# Substitutions in an antibody Fv against Tneu_1679

The target is the DNA-binding protein Tneu_1679 from Pyrobaculum neutrophilum.

Target sequence: MAEGGYEDRELEELRRKKLEELQKKAELERQAQIAAAQRRIALKKILTPAALARLDNIRVVRPELAEALEQQLIALASSGRVRVPIDEDTLKEILEAVYSQSKREYRFRL

Starting Fv, numbered sequentially along each chain: VH: EVQLVQSGAEVKKPGSSVKVSCKASGGSFRLYAISWVRQAPGQGLEWMGVIYAYFGTTNYAQKFQGRVTITADESTSTAYMELSSLRSEDTAVYYCARELYFGPGPGGLGYWGQGTLVTVSS VL: NFMLTQPHSVSESPGKTVTISCTRSSGSIGSDNVQWYQQRPGSAPTTVIYDDDKRPSGVPDRFSGSIDSSSNSASLTISGLKTEDEADYYCQSTDSSLRILVFGGGTKLTVL

Predicted starting complex, target first:
Amino acid sequence: MAEGGYEDRELEELRRKKLEELQKKAELERQAQIAAAQRRIALKKILTPAALARLDNIRVVRPELAEALEQQLIALASSGRVRVPIDEDTLKEILEAVYSQSKREYRFRL
Amino acid sequence: EVQLVQSGAEVKKPGSSVKVSCKASGGSFRLYAISWVRQAPGQGLEWMGVIYAYFGTTNYAQKFQGRVTITADESTSTAYMELSSLRSEDTAVYYCARELYFGPGPGGLGYWGQGTLVTVSS
Amino acid sequence: NFMLTQPHSVSESPGKTVTISCTRSSGSIGSDNVQWYQQRPGSAPTTVIYDDDKRPSGVPDRFSGSIDSSSNSASLTISGLKTEDEADYYCQSTDSSLRILVFGGGTKLTVL
């Protein structure tokens, strides 16, 4: 190969492509952080501290499940379906209902 | 299994009130919405209103606003529908129905009571 | 709010396929899930389709539901008709902003 010339151009293209990937990744991470902070503010308004702690324990073990539950809890509160703040016992009952539904062939939101 | 058992048939005079009960068994009572739906003889299904038992929050069809009151008693797992100022056109079978699944959006009705005939006659 | 319009009656022979329509008067049919209820004479309704196209446990797979955005309608299709399918059928949707349930007027299915 024309070793210095071709390698220099190919290396510049690889560096440029890598920079674009890193910038895209950074923007996605920023958007996720903003969304997570907004969810946390809402959750503090709609859950008692004990209920929030139970949800945080779920997040340690199953972070994707916890995020889906958080979104559903916020939707339940905004729809007027449940009394806020949601206490720990009510949260446990909600979790049991949602789990029960996931074992059936019904469509539902997590 | 979820079952809804309603109170028995009633005969009422115009101007009076009726209160129909709906006892739920076989599932969590307070999380699930209970709707009331009526059907006049030879007619279709007409939605009257809903209760979300946990809050006691209700929503009523405009036609019945001011005449219908839907309540729930968590301790007995029983919902009630009271219709006041009865007229002959209120003669119908009254059904309670529980939503099929729990969620934030309104869902379909999955479990139906057997119906309660209310006859309004002078 | 909107209305749901169904044909007053439909009929078809045993073994054939029937489709019952449910047309939404305003707003998109796809905005809110559609349910279908079967009611035999003298009985309470039972749910045969929920969330547009899903069957509860115990409902035969010859019952199917669909949505057509271009006609702004939902459809209940029953294939392999049996005499036991003779009943009234109601579609239902919700107005999520008002949190009310809306029923269609009902369709009498006769199996000849």
């Amino acid at each position: 190969m024309a070793e210095g010339g071709y390698e220099d151009r190919e290396l510049e293209e690889l560096r440029r492509k890598k920079l674009e990937e890193l910038q895209k990744k950074a923007e996605l991470e920023r958007q996720a952080q903003i969304a997570a902070a907004q969810r946390r503010i809402a959750l503090k308004k709609i859950l008692t501290p004990a209920a929030l702690a139970r949800l945080d324990n779920i997040r340690v073990v199953r972070p994707e499940l916890a995020e889906a539950l958080e979104q559903q809890l916020i939707a339940l509160a905004s729809s007027g379906r449940v009394r806020v703040p949601i206490d720990e016992d009510t949260l446990k009952e909600i979790l049991e209902a949602v789990y029960s539904q996931s074992k059936r062939e019904y469509r539902f939101r997590l | 299994e979820v079952q809804l058992v309603q109170s028995g048939a009633e005969v009422k005079k115009p101007g009076s009130s009726v209160k129909v009960s709906c006892k739920a068994s076989g599932g969590s009572f307070r999380l699930y919405a209970i709707s009331w739906v009526r059907q006049a003889p030879g007619q279709g299904l007409e939605w009257m209103g809903v209760i979300y038992a946990y809050f006691g929050t209700t929503n009523y069809a405009q036609k019945f606003q001011g005449r219908v009151t839907i309540t729930a008693d968590e301790s007995t797992s029983t919902a009630y529908m009271e219709l006041s100022s009865l007229r002959s056109e209120d003669t119908a079978v009254y059904y309670c129905a529980r939503e099929l699944y729990f969620g934030p959006g309104p869902g379909g009705l999955g479990y139906w009571g057997q119906g309660t005939l209310v006859t309004v006659s002078s | 709010n909107f209305m749901l319009t169904q044909p007053h009656s439909v009929s078809e022979s045993p073994g054939k396929t029937v489709t019952i329509s449910c047309t939404r008067s305003s707003g998109s049919i796809g905005s809110d899930n559609v349910q279908w209820y079967q009611q035999r004479p003298g009985s309470a309704p039972t749910t045969v389709i929920y969330d547009d196209d899903k069957r509860p446990s115990g409902v035969p797979d010859r019952f199917s539901g669909s949505i057509d955005s271009s006609s702004n309608s939902a459809s209940l299709t029953i294939s392999g008709l049996k005499t036991e399918d003779e009943a009234d059928y109601y579609c239902q949707s919700t107005d999520s902003s008002l949190r009310i349930l809306v029923f269609g007027g009902g369709t009498k299915l006769t199996v000849l």

All structures and outcomes here are computed predictions, and none is confirmed by experiment.

## 1. Heavy-chain Y101N and light-chain R99Y

Q: In the starting Fv, our first parent, heavy-chain Tyr101 (CDR-H3) rests against target Gln101, and light-chain Arg99 (CDR-L3) hydrogen-bonds to the backbone of target Ser79. Is predicted binding worse after Y101N and R99Y?

A: No, it is predicted to be about the same, so the parent stays. Asn101 keeps the Gln101 contact and hydrogen-bonds to target Arg104 and Glu105, while Tyr99 only grazes Ser79. Gains and losses may cancel.

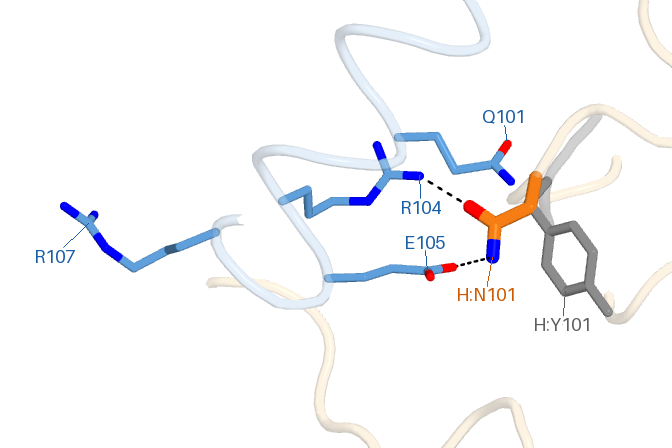
Heavy-chain Y101N, with the old side chain gray, the new one orange, and target Gln101, Arg104, Glu105 and Arg107 blue. These views use one predicted model apiece and draw its polar contacts as dashes; only those that persist from model to model count as bonds in the text.

## 2. Heavy-chain P104V

Q: Heavy-chain Pro104 (CDR-H3) lies against target Ala75 and Leu76, and its backbone hydrogen-bonds to Ser79. How would you characterise the effect of P104V?

A: Neutral: predicted binding is essentially unaltered, and the parent stays. Valine keeps the packing, reaches target Phe108 and Leu110, and forms a backbone-to-backbone hydrogen bond with Arg109. These added contacts bring no evident benefit here.

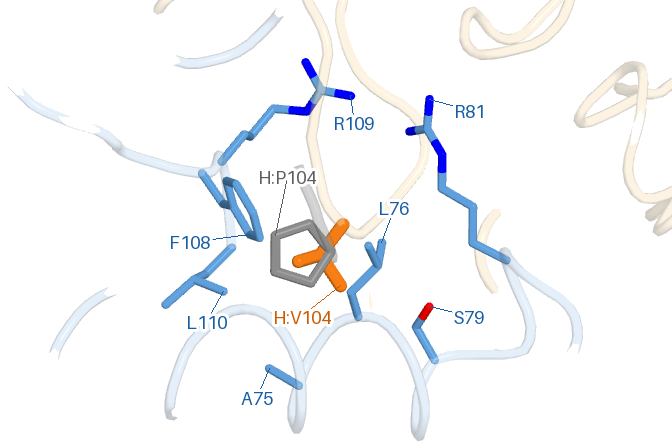
Heavy-chain P104V with target Ala75, Leu76, Ser79, Phe108, Arg109 and Leu110.

## 3. Heavy-chain F55D

Q: Heavy-chain Phe55 (CDR-H2) covers the target loop from Gly80 to Arg83. Does the F55D mutant outperform the parent?

A: No, they are predicted to perform alike, and the parent stays. Aspartate only brushes target Gly80 and Arg83, while heavy-chain Tyr54 gains hydrogen bonds with Arg83. The phenyl ring seems to contribute little overall, or its neighbour compensates.

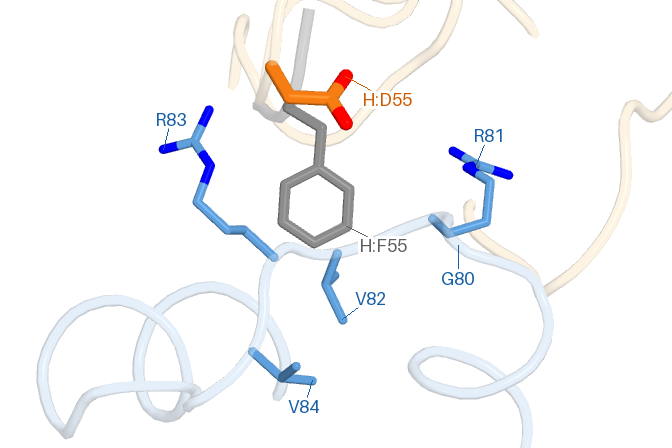
Heavy-chain F55D beside target Gly80 through Val84.

## 4. Heavy-chain F102I

Q: Heavy-chain Phe102 (CDR-H3) nestles among target Leu76, Arg81, Ile94 and Ala97, with its backbone hydrogen-bonded to Gln101. Does F102I improve complementarity?

A: No, predicted binding is about unchanged, and Phe102 stays. The mutant cannot be placed reliably on the target, so its contacts are unknown. Isoleucine may preserve enough hydrophobic bulk for this largely nonpolar patch.

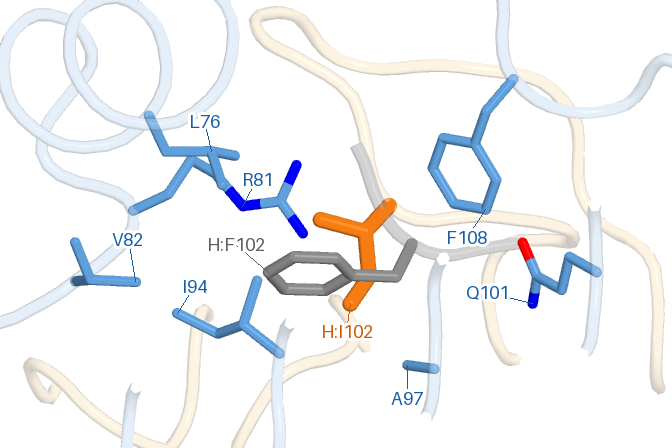
Heavy-chain F102I with target Leu76, Arg81, Ile94, Ala97 and Gln101.

## 5. Heavy-chain F55L and Y101L

Q: Heavy-chain Phe55 lies along target Gly80 to Arg83, and heavy-chain Tyr101 meets target Gln101. Briefly, what do F55L and Y101L do together?

A: They have no appreciable effect on predicted binding, and neither is kept. Leu55 touches target Arg81 to Arg83, while Leu101 touches target Ala97 and hydrogen-bonds to Gln101 through its backbone. The Fv also shifts, costing heavy-chain Phe102 some contacts, so it may simply exchange one fit for a comparable one.

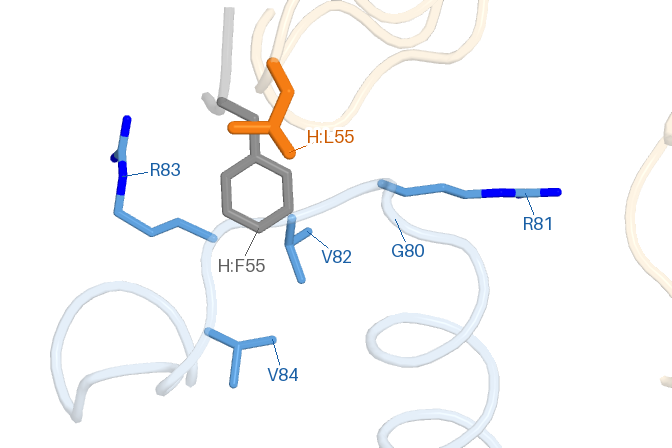
Heavy-chain F55L beside target Gly80 through Val84.

## 6. Light-chain R99L

Q: Light-chain Arg99 hydrogen-bonds to the backbone of target Ser79. If we introduce R99L, should we expect the binder to improve?

A: No, expect no meaningful change, and the parent stays. Leucine makes no lasting contact with the target. As in mutant 1, the arginine's hydrogen bond appears dispensable.

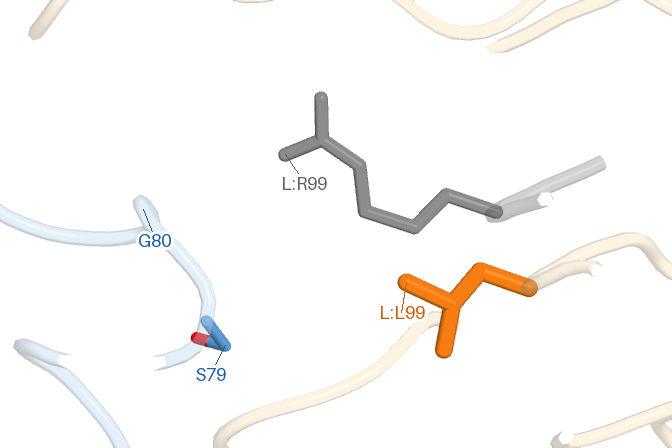
Light-chain R99L with target Ser79 and Gly80.

## 7. Heavy-chain Y101T and light-chain Y50K

Q: Heavy-chain Tyr101 contacts target Gln101, and light-chain Tyr50, a framework residue, grazes target Glu105. Is predicted binding worse after Y101T and Y50K?

A: No, it is predicted to be about the same, and neither is kept. Lysine could in principle pair with Glu105, but the modelled placement is too uncertain to tell.

## 8. Heavy-chain Y101L

Q: Heavy-chain Tyr101 leans on target Gln101. How would you characterise the effect of Y101L alone?

A: Unfavourable: predicted binding suffers, and the parent stays. No dependable structure is available to explain why. The same substitution is tolerated alongside F55L in mutant 5, which suggests that its cost depends on the rest of the interface.

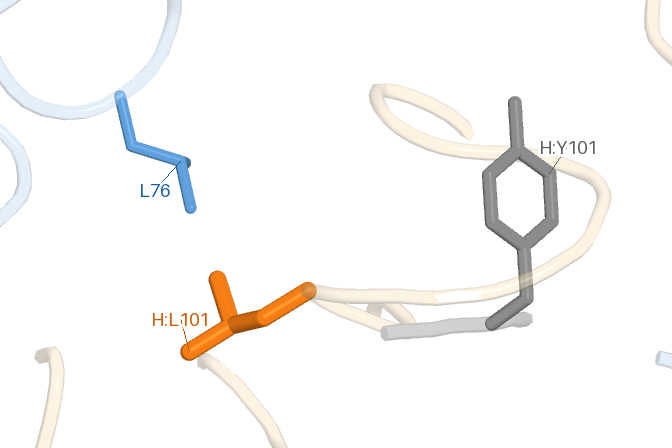
Heavy-chain Y101L near target Leu76, with the parent superimposed on the mutant's pose.

## 9. Heavy-chain Y54G and Y101L

Q: Heavy-chain Tyr54 (CDR-H2) touches target Val82, Arg83 and Thr90, hydrogen-bonding to the last, and heavy-chain Tyr101 touches target Gln101. Does the mutant with Y54G and Y101L outperform the parent?

A: No, it is predicted to underperform and is set aside. Its position on the target is uncertain. Because Y101L alone is already unfavourable in this parent, the decline cannot be assigned to Y54G.

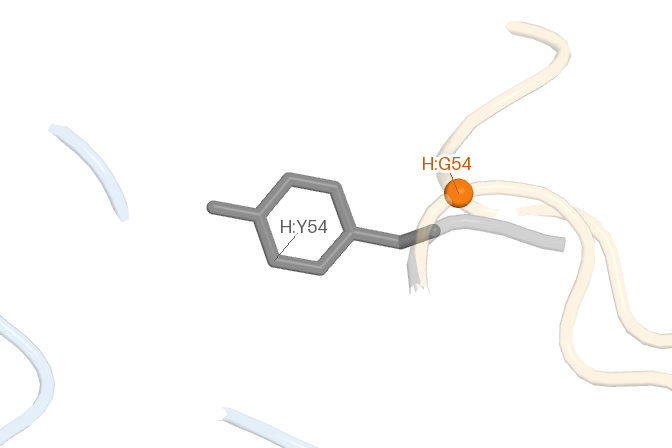
Heavy-chain Y54G, with the parent superimposed on the mutant's pose and no target residue near enough to draw.

## 10. Heavy-chain E99Y

Q: Heavy-chain Glu99 (CDR-H3) forms a salt bridge with target Arg81. Does E99Y improve complementarity?

A: No, predicted binding worsens, and Glu99 stays. The mutant has no reliable placement. A plausible cause is that the bulky, neutral tyrosine removes the countercharge for an arginine that several heavy-chain residues surround.

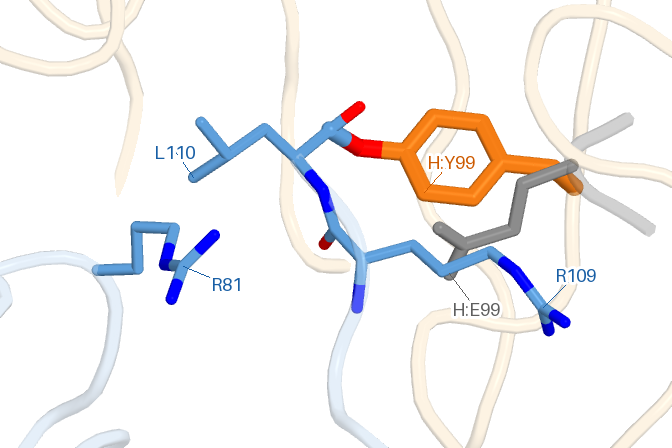
Heavy-chain E99Y with target Arg81, Arg109 and Leu110.

## 11. Heavy-chain F55S

Q: Heavy-chain Phe55 rests on the target loop from Gly80 to Arg83. Briefly, what does F55S do?

A: It greatly improves predicted binding, and this mutant becomes the parent. Serine hydrogen-bonds to the backbone of target Gly80 and Arg81 while touching Arg81 and Val82. Nearby, heavy-chain Tyr54 and Thr57 gain hydrogen bonds to target Arg83 and Gly80, respectively.

The loop's exposed backbone probably suits a small hydroxyl better than a hydrophobic cover. That fits the other replacements, since neither a leucine side chain nor a charged aspartate can donate a hydrogen bond to a backbone carbonyl.

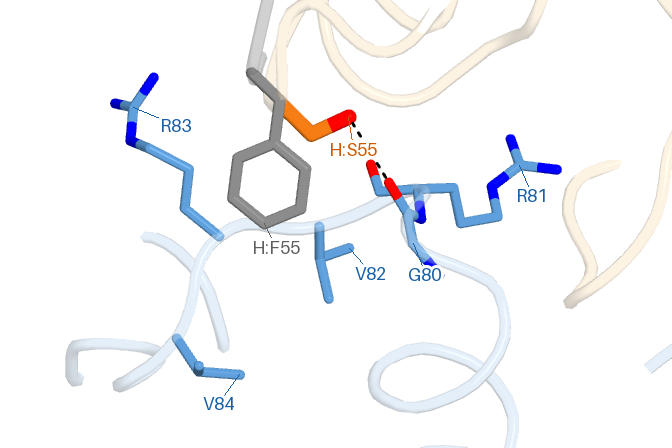
Heavy-chain F55S beside target Gly80 through Val84.

## 12. Heavy-chain F102N and light-chain S57I

Q: Heavy-chain Phe102 sits among target Leu76, Arg81, Ile94 and Ala97, and light-chain Ser57 (CDR-L2) skims target Tyr106. If we introduce F102N and S57I, should we expect improvement?

A: No, expect a decline, and the parent stays. Asn102 retains only a faint contact with target Gln101. The Fv shifts, and Ile57 lies along target Arg107 to Arg109, pairing backbones with Phe108. Losing the phenylalanine's hydrophobic packing may outweigh these gains, although neither substitution is tested alone.

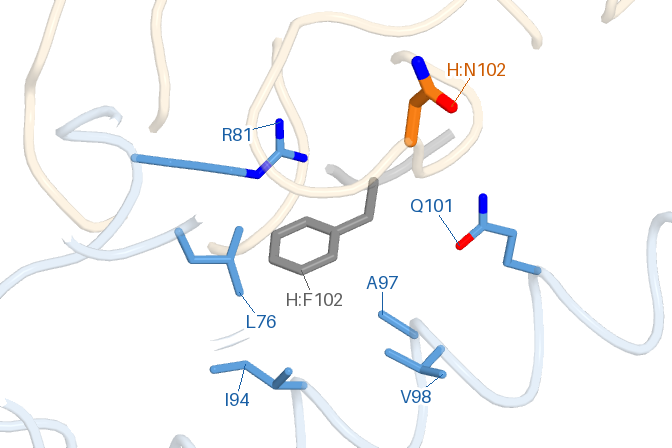
Heavy-chain F102N with target Leu76, Arg81, Ile94, Ala97 and Gln101.

## 13. Heavy-chain P104V and light-chain N33D

Q: Heavy-chain Pro104 now touches target Ala75 and hydrogen-bonds through its backbone to Ser79, while light-chain Asn33 (CDR-L1) grazes target Arg109. Is predicted binding worse after P104V and N33D?

A: No, it is predicted to be better, and both pass into the new parent. Val104 contacts target Ala75, Leu76 and Leu110 and pairs backbones with Arg109. Asp33 has no consistent partner.

Unlike proline, valine has a backbone NH, which may help the loop engage the target's C-terminal tail. Yet P104V alone is neutral in mutant 2, so the gain may depend on Ser55, on Asp33 adding negative charge near that arginine-rich tail, or on both.

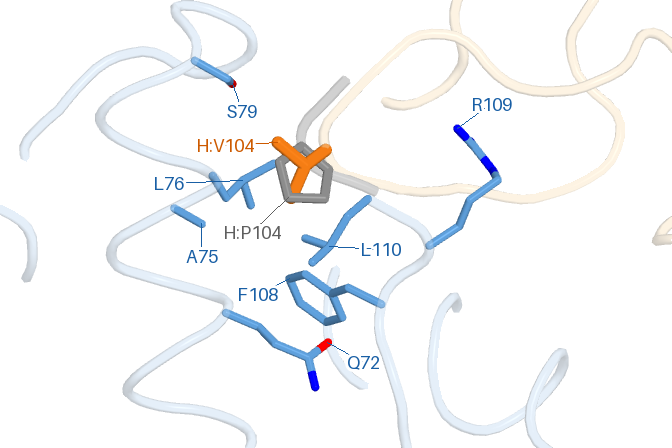
Heavy-chain P104V with target Ala75, Leu76, Ser79, Arg109 and Leu110.

## 14. Heavy-chain L31N and F102E

Q: Heavy-chain Leu31 (CDR-H1) touches target Glu93 and Ile94, with its backbone hydrogen-bonded to Arg81. Heavy-chain Phe102 now contacts target Leu76, Arg81, Ile94, Val98 and Phe108. How would you characterise L31N with F102E?

A: Strongly unfavourable: predicted binding suffers greatly, and the parent stays. The new contacts cannot be assigned with confidence. Both substitutions put polar groups where hydrophobic ones cover Ile94, and stripping water from them is probably costly. Their separate shares are unknown.

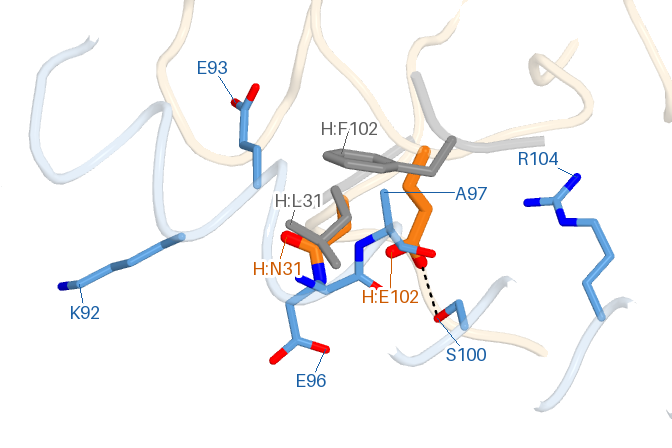
Heavy-chain F102E and L31N near target Lys92, Glu93, Glu96 and Ala97, with the parent superimposed on the mutant's pose.

## 15. Heavy-chain V104Y and G105E

Q: Heavy-chain Val104 contacts target Ala75, Leu76 and Leu110, and the backbone of its CDR-H3 neighbour Gly105 hydrogen-bonds to target Arg81 and Arg109. Does the mutant with V104Y and G105E outperform the parent?

A: No, it is predicted to underperform and is set aside. Tyr104 preserves the valine's contacts, but Glu105 scarcely reaches either arginine, and heavy-chain Glu99 loses a salt bridge to Arg109. The loop may need glycine's small size and flexibility, though the tyrosine could also contribute to the decline.

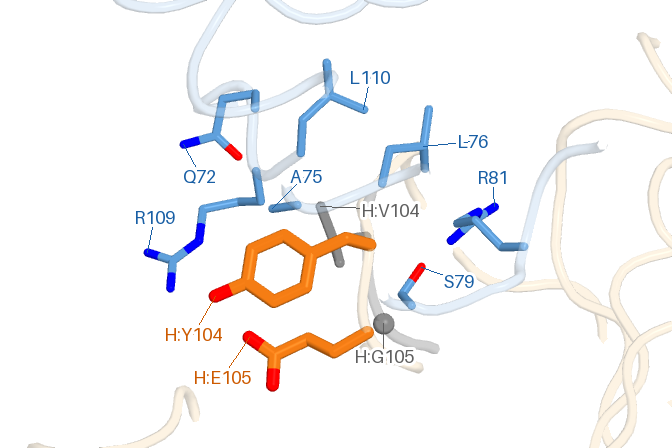
Heavy-chain V104Y and G105E with target Ala75, Leu76, Arg81, Arg109 and Leu110.

## 16. Heavy-chain L31E

Q: Heavy-chain Leu31 lies against target Glu93 and Ile94 and hydrogen-bonds through its backbone to Arg81. Does L31E improve complementarity?

A: No, predicted binding worsens sharply, and Leu31 stays. Glutamate keeps the backbone bond but touches target Ala97 instead of Glu93 and Ile94. Heavy-chain Ser28 and Arg30 lose hydrogen bonds to target Glu93 and Thr90, respectively. Repulsion from Glu93 and lost hydrophobic contact with Ile94 are likely causes.

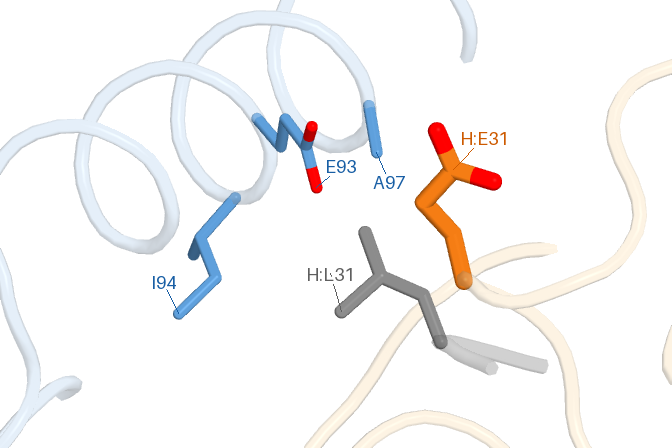
Heavy-chain L31E with target Glu93, Ile94 and Ala97.

## 17. Heavy-chain Y54G

Q: Heavy-chain Tyr54 touches target Val82, Arg83 and Thr90, and its backbone hydrogen-bonds to Arg83. Briefly, what does Y54G do alone?

A: It slightly improves predicted binding and is carried into the new parent. Glycine gives up the ring's packing but retains the backbone bond. Heavy-chain Arg30 gains packing against target Glu93, and heavy-chain Leu100 and Tyr101 against target Tyr106. With Ser55 holding the target loop, removing the ring may let the Fv settle a little better.

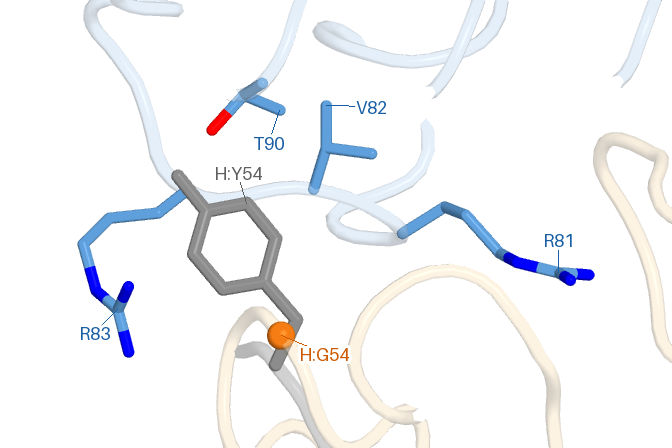
Heavy-chain Y54G with target Arg81, Val82, Arg83 and Thr90.

## 18. Heavy-chain Y101L

Q: Heavy-chain Tyr101 now contacts target Gln101, Tyr106 and Arg109, with its backbone hydrogen-bonded to Arg109. If we introduce Y101L into this parent, should we expect improvement?

A: No, expect no meaningful change, and Tyr101 stays. Leucine touches target Gln101 and Arg107. Target Arg109 exchanges its salt bridge with heavy-chain Glu99 for one with light-chain Asp33. That alternative partner, absent in mutant 8, may help make leucine tolerable here.

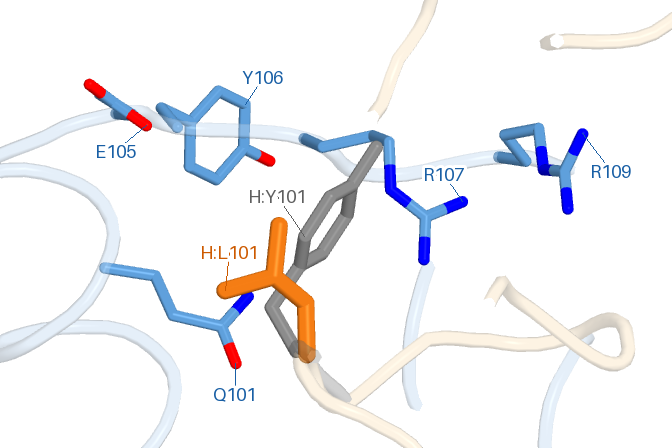
Heavy-chain Y101L with target Gln101, Tyr106, Arg107 and Arg109.

## 19. Heavy-chain R30S and G107N

Q: Heavy-chain Arg30 (CDR-H1) hydrogen-bonds to target Thr90 and forms a salt bridge with Glu93, while heavy-chain Gly107 (CDR-H3) brushes target Arg109. Is predicted binding worse after R30S and G107N?

A: Yes, it is predicted to be worse, and the parent stays. Neither new residue holds a contact with the target. Serine lacks arginine's reach and charge, which probably matters, although an effect of Asn107 on loop shape cannot be excluded.

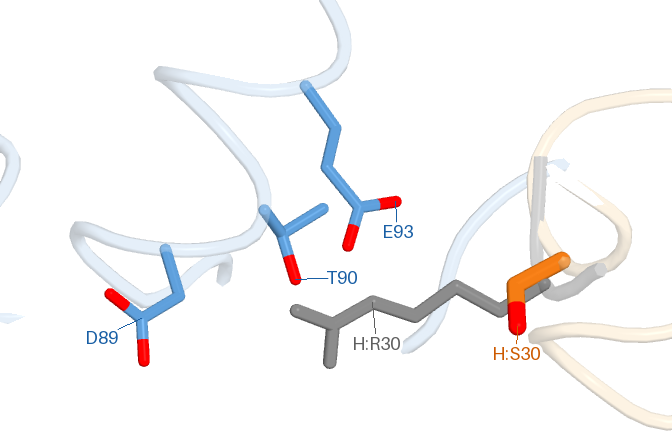
Heavy-chain R30S with target Asp89, Thr90 and Glu93.

## The best design and what the target favours

The highest-ranked design is mutant 17: VH: EVQLVQSGAEVKKPGSSVKVSCKASGGSFRLYAISWVRQAPGQGLEWMGVIYAGSGTTNYAQKFQGRVTITADESTSTAYMELSSLRSEDTAVYYCARELYFGVGPGGLGYWGQGTLVTVSS VL: NFMLTQPHSVSESPGKTVTISCTRSSGSIGSDDVQWYQQRPGSAPTTVIYDDDKRPSGVPDRFSGSIDSSSNSASLTISGLKTEDEADYYCQSTDSSLRILVFGGGTKLTVL

It carries heavy-chain Y54G, F55S and P104V with light-chain N33D. It is predicted to bind far better than the starting Fv, and its interface is modelled with moderate confidence.

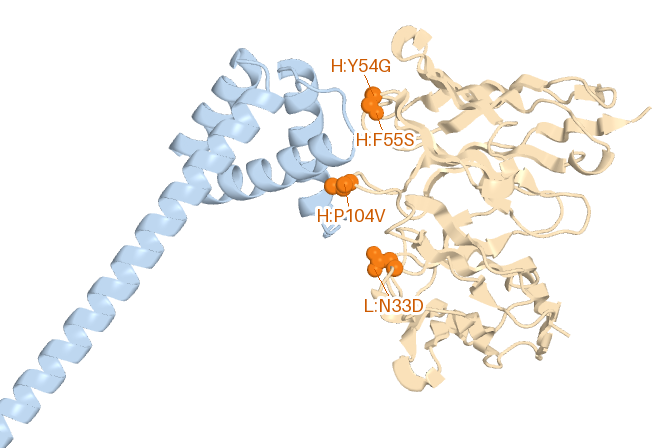
The final complex, with the target pale blue, the Fv pale orange, and heavy-chain Y54G, F55S and P104V and light-chain N33D as orange spheres.

The predictions favour an interface carried mainly by the heavy chain and centred on target Arg81. Along the target loop from Gly80 to Arg83, they favour small residues and hydrogen bonds involving backbone: above all heavy-chain Ser55, with a slight benefit from Gly54. Heavy-chain Glu99 supplies the negative charge that pairs with target Arg81 and Arg109.

Against the target's helices, they favour hydrophobic side chains at heavy-chain positions 31 and 102, around target Ile94, and a long positive side chain at heavy-chain position 30, facing target Thr90 and Glu93. Toward the target's tail, they favour heavy-chain Val104 and Gly105 together with light-chain Asp33, which pairs with target Arg107 in the final model.

Light-chain position 99 appears tolerant, as does heavy-chain position 101 in some backgrounds. The predictions argue against an acid at heavy-chain position 31 and against tyrosine in place of heavy-chain Glu99. On the evidence of paired substitutions only, they also disfavour polar residues at heavy-chain position 102 and the loss of heavy-chain Arg30 or Gly105.